A protein surface that mixes hydrophobic side chains with charged ones sets a binder two tasks: it must cover the greasy patches while leaving the charges either paired or in water. The site considered here, a largely helical, glutamate-rich face of a LuxR C-terminal-related transcriptional regulator from the Rhizobium/Agrobacterium group, is such a surface. The binder is a nanobody, numbered sequentially along its chain rather than by an antibody convention. Every structure and outcome below comes from computer prediction, and none from experiment.

Target sequence: MSSSYAQFLLSPPQQHEKLDVADEAIVQLLIEGATAKEIAETLSVSARTVEHRIERLKTRYGARNTVHLIAMLVTAHAEKMAEPKQG

Starting nanobody: QVQLVESGGGLVQPGGSLRLSCAASGSISSTAMLGWYRQAPGKQRELVAHINGVGSTVYADSVKGRFTISRDNAKNTVYLQMNSLKPEDTAVYYCNEIGRFVYDPSAGRRRPGGSWGQGTQVTVSS

The first variant has phenylalanine in place of the nanobody's Met33, in CDR1, and is a poorer predicted binder. Methionine lies against the target's Gln28. The variant cannot be placed reliably, so its contacts are unknown, but a rigid ring may fit less easily than a flexible chain.

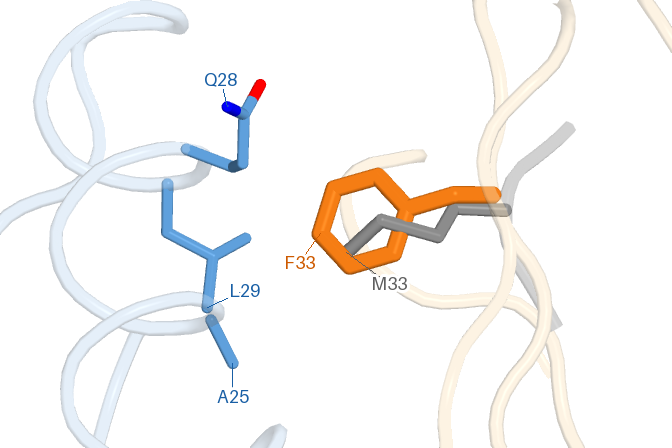
Phenylalanine in place of Met33 near Ala25, Gln28 and Leu29, with the old side chain gray, the new one orange and target residues blue. Each close-up shows one of several predicted models, with close polar atoms joined by dashes; the text follows the consensus of the predictions, so the two can differ.

With tryptophan in place of Arg111 and tyrosine in place of Pro112, both in CDR3, the modelled interface deteriorates sharply. Arg111 forms a salt bridge with the target's Glu41, and Pro112 rests on Glu41 and Thr42. The mutations remove a positive charge and a backbone constraint together, and either loss could explain why no dependable pose emerges.

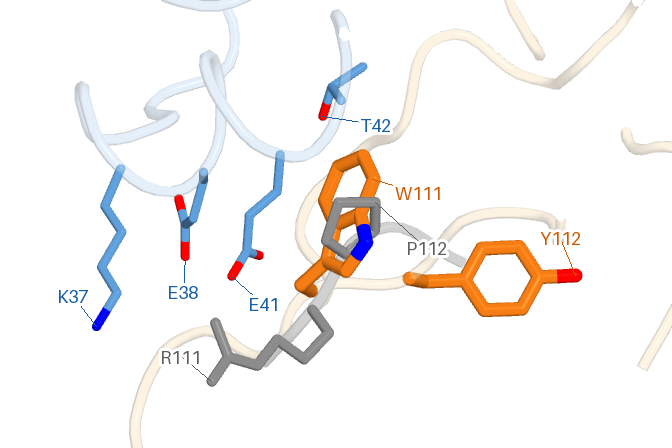
Trp111 and Tyr112, laid onto the earlier pose, with the target's Lys37, Glu38, Glu41 and Thr42.

Leucine in place of Arg110 in CDR3 is predicted to diminish binding greatly. The arginine pairs with the target's Glu38 and hydrogen-bonds to the backbone of Gly33. A hydrocarbon side chain can do neither, which plausibly accounts for the uncertain pose.

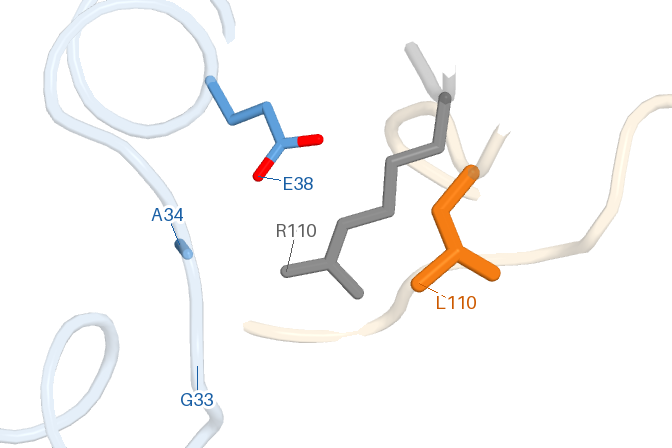
Leucine in place of Arg110, with the target's Gly33, Ala34 and Glu38.

Alanine in place of Val58 in CDR2, together with tyrosine in place of Arg109 in CDR3, gives a poorer predicted binder. Val58 touches the target's Val21 and Glu24, while Arg109 sits near the like charge of Lys37. Any relief of that repulsion brings no net gain, and with the pose unresolved the two effects cannot be separated.

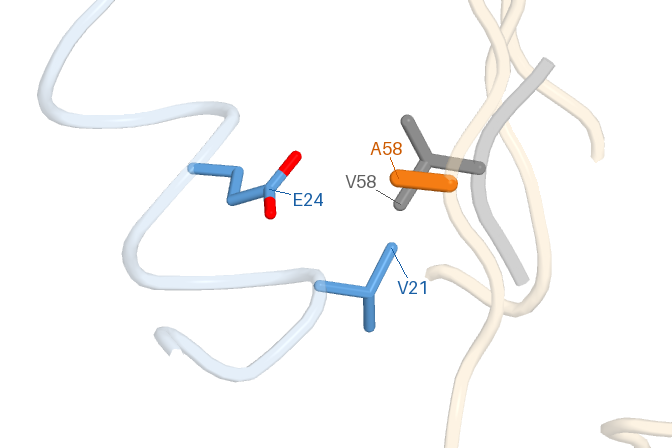
Alanine in place of Val58, with the target's Val21 and Glu24.

Lysine in place of Arg110 is predicted to diminish binding, though less than leucine does. Its contacts are uncertain, but it keeps a charge that could attract the target's Glu38. The ordering suggests that charge helps and that arginine's broad guanidinium group, able to donate several hydrogen bonds, adds something more.

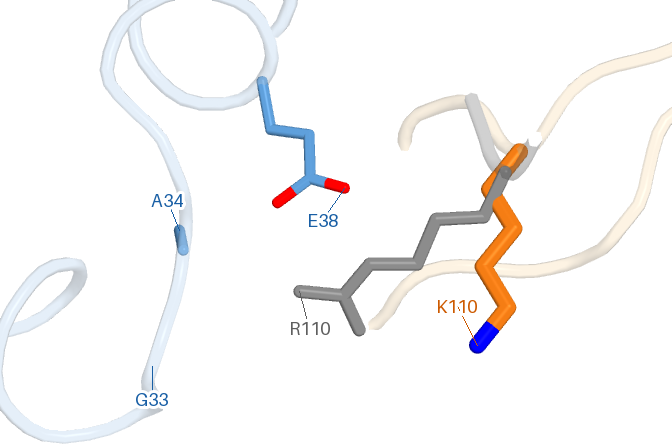
Lysine in place of Arg110, with the target's Gly33, Ala34 and Glu38.

A variant with isoleucine in place of Val58 and phenylalanine in place of Pro112 is a much poorer predicted binder. Both side chains grow where the originals already touch the target, at Val21 and Glu24 and at Glu41 and Thr42 respectively. Crowding at either site is possible, although the model is too unsure to show it.

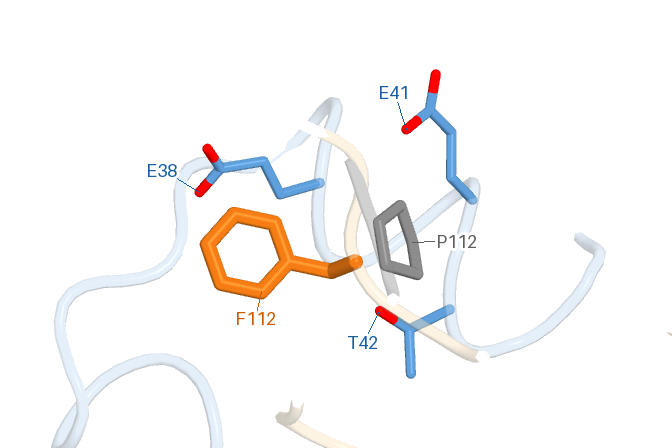
Phe112, laid onto the earlier pose, with the target's Glu38, Glu41 and Thr42.

When isoleucine in place of Val58 is paired with serine in place of Phe101 in CDR3, the modelled interface deteriorates severely. The phenyl ring covers the target's Leu29, Ala34 and Glu38, a patch that small, polar serine would probably leave exposed. No clear pose results, and the isoleucine may share the responsibility.

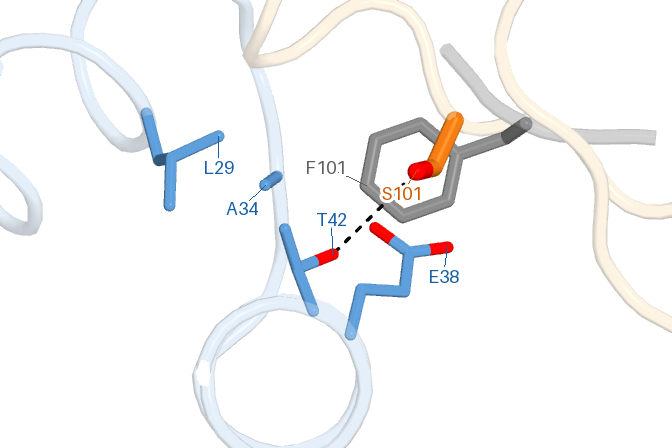
Serine in place of Phe101, with the target's Leu29, Ala34, Glu38 and Thr42.

Leucine in place of Phe101, on its own, also gives a far poorer predicted binder. Its placement is undetermined. Since leucine is hydrophobic too, the target's patch around Leu29 and Ala34 seems to need the reach or flat shape of the ring.

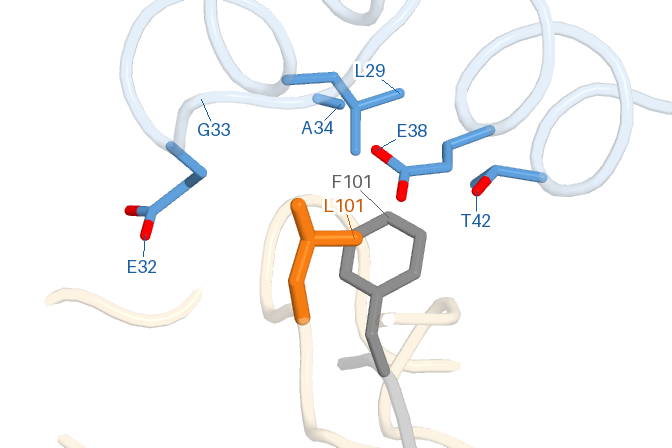
Leucine in place of Phe101, with target residues including Leu29, Ala34 and Glu38.

Threonine in place of Tyr59 in CDR2 is predicted to boost binding. Old and new residues alike only graze the target's Val21, so the contacts do not explain the gain. This variant becomes the best design so far, and Thr59 is carried forward.

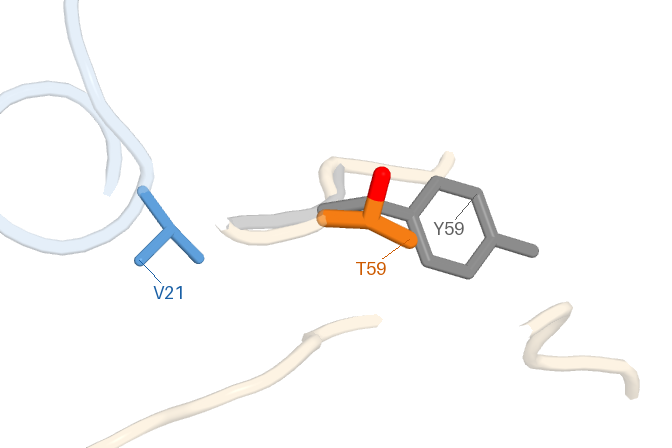
Threonine in place of Tyr59, with the target's Val21.

With tyrosine in place of Met33 and lysine in place of His50 in CDR2, the modelled interface deteriorates markedly. Met33 meets the target's Gln28, while His50 hydrogen-bonds to the backbone of Val21 and lies against Glu24 and Ala25. The variant has no trustworthy pose. A ring at 33 may again fit badly, or lysine's charge may be costly to bury despite the nearby glutamate.

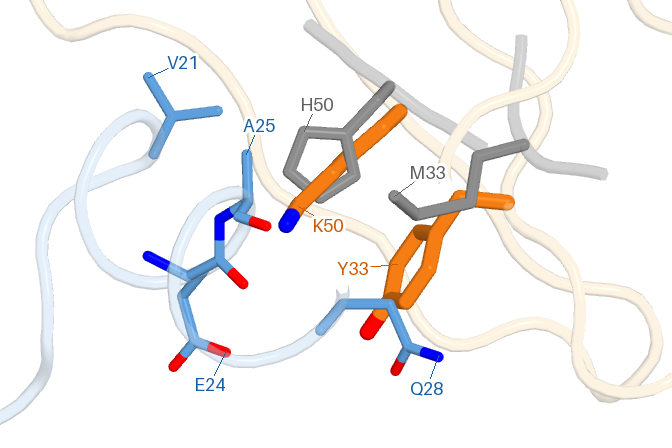
Tyr33 and Lys50, with the target's Val21, Glu24, Ala25 and Gln28.

Threonine in place of Met33 with methionine in place of His50 makes a better predicted binder. Thr33 stays against the target's Gln28 and adds a hydrogen bond to it. Met50 gives up histidine's hydrogen bond but spreads across Phe8, Val21, Glu24 and Ala25, a largely nonpolar surface that should suit it. Elsewhere, the nanobody's Ala60 leaves Val21 and its Asp61 approaches the like-charged Asp20. Either mutation could supply the gain, and both join the best design so far.

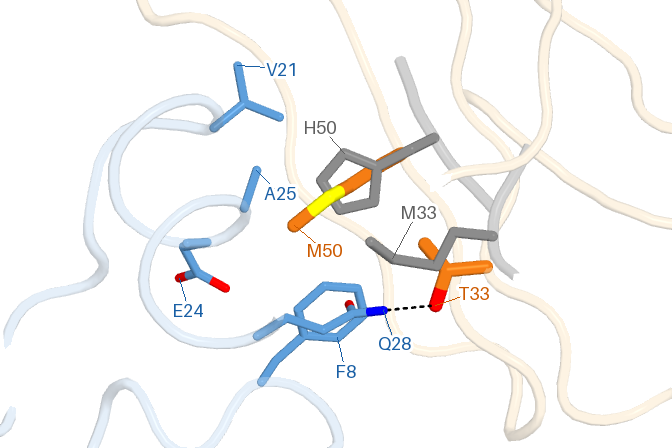
Thr33 and Met50, with the target's Phe8, Val21, Glu24, Ala25 and Gln28.

Tyrosine in place of Arg109, now tested alone, is predicted to diminish binding steeply. In the best design so far, this arginine lies against the target's Lys37 but also forms a salt bridge with Glu41. Neutral tyrosine yields no settled pose, suggesting that the attraction outweighs the repulsion.

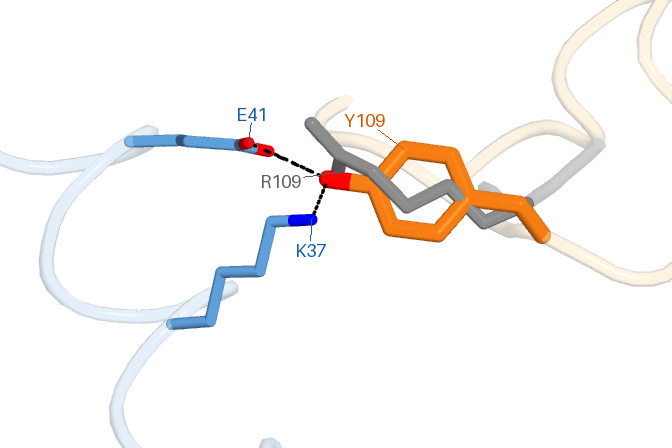
Tyrosine in place of Arg109, with the target's Lys37 and Glu41.

A variant with tyrosine in place of Arg110 is a much poorer predicted binder. The salt bridge to the target's Glu38 is no longer possible, and the pose becomes doubtful. As with leucine, bulk appears to be no substitute for positive charge.

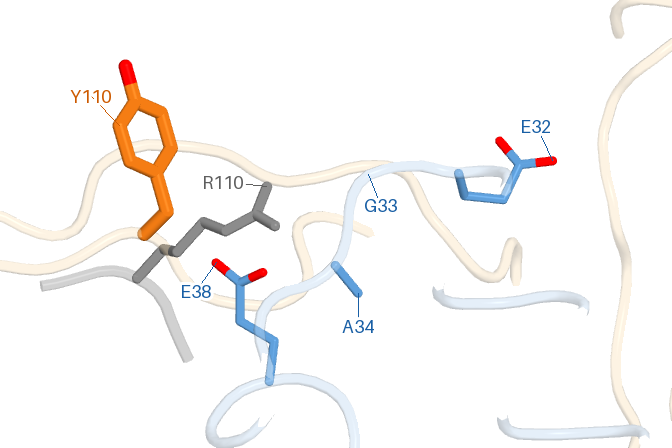
Tyrosine in place of Arg110, with the target's Glu32, Gly33, Ala34 and Glu38.

Histidine in place of Arg111 is predicted to diminish binding. Arginine lies along the target's Glu41 and pairs with its charge, whereas histidine, shorter and mostly neutral, scarcely reaches it. The lost salt bridge is the likely cause.

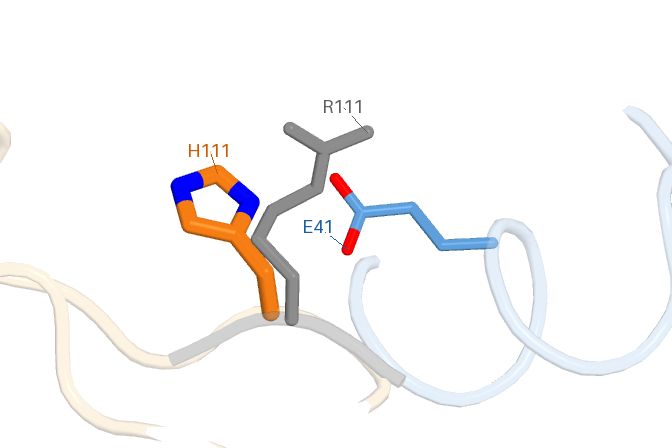
Histidine in place of Arg111, with the target's Glu41.

With alanine in place of Val58 and alanine in place of Gly113 in CDR3, the modelled interface improves. Ala58 keeps valine's contacts with the target's Val21 and Glu24 but loses one with Phe8. Next door, Thr59 gains a hydrogen bond between its backbone and that of Val21. The nanobody's Leu47 also reaches Leu43, while its Ile98 leaves Leu29. Neither residue at 113 touches the target consistently. A smaller side chain at 58 may let the backbones approach, or Ala113 may stiffen the loop, but neither is tested alone. Both enter the best design so far, so the earlier loss with Ala58 may have owed more to the accompanying Tyr109.

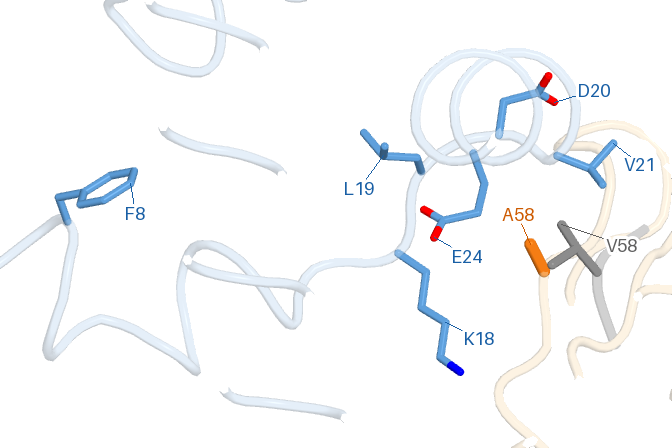
Alanine in place of Val58, with target residues including Phe8, Val21 and Glu24.

Aspartate in place of Phe101 with leucine in place of Pro112 gives a far poorer predicted binder. Asp101 makes no lasting contact, as might be expected of a carboxylate facing the target's nonpolar Leu29 and Ala34 and acidic Glu38. Leu112 shifts to Ala34 and Glu38, away from proline's partner Glu41. The nanobody's Ile98 regains Leu29, but its Leu47 loses Leu43, and its Asp61 loses packing and a backbone hydrogen bond with Asp20. Both mutations may contribute.

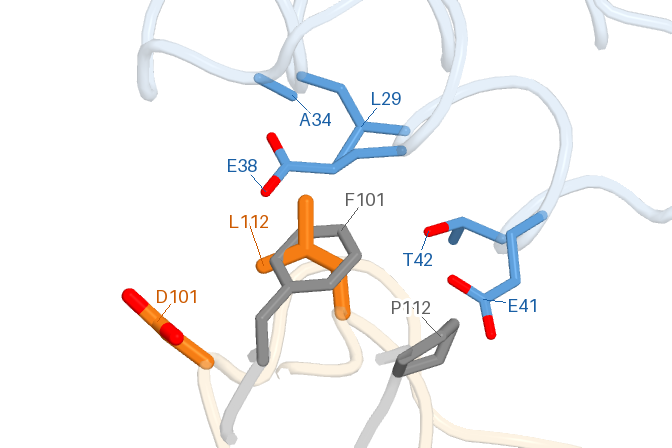
Asp101 and Leu112, with the target's Leu29, Ala34, Glu38, Glu41 and Thr42.

The best design overall carries Thr33, Met50, Ala58, Thr59 and Ala113. It is a far better predicted binder than the starting nanobody, although its modelled interface is only moderately certain.

Final nanobody: QVQLVESGGGLVQPGGSLRLSCAASGSISSTATLGWYRQAPGKQRELVAMINGVGSTATADSVKGRFTISRDNAKNTVYLQMNSLKPEDTAVYYCNEIGRFVYDPSAGRRRPAGSWGQGTQVTVSS

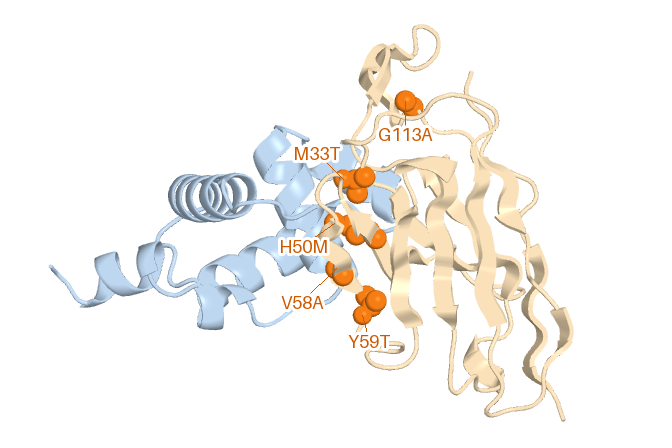
The final complex, with the target pale blue, the nanobody pale orange and the mutated side chains as orange spheres.

Against this target, the predictions favor arginines at nanobody positions 109, 110 and 111, paired with the target's Glu38 and Glu41, and phenylalanine at 101 to cover Leu29 and Ala34. Around the target's Val21 they favor nonpolar packing from Leu47, Met50 and a small Ala58, with Thr59 bonding through its backbone, while Thr33 offers Gln28 a hydrogen bond. The choices at 33, 50, 58 and 113 are supported as pairs rather than singly. The predictions disfavor replacing any of the three arginines, even with lysine at 110, shrinking Phe101, or putting an aromatic ring at 33. Large residues at 112 also fare badly, though always alongside another mutation, so proline remains the safer choice there.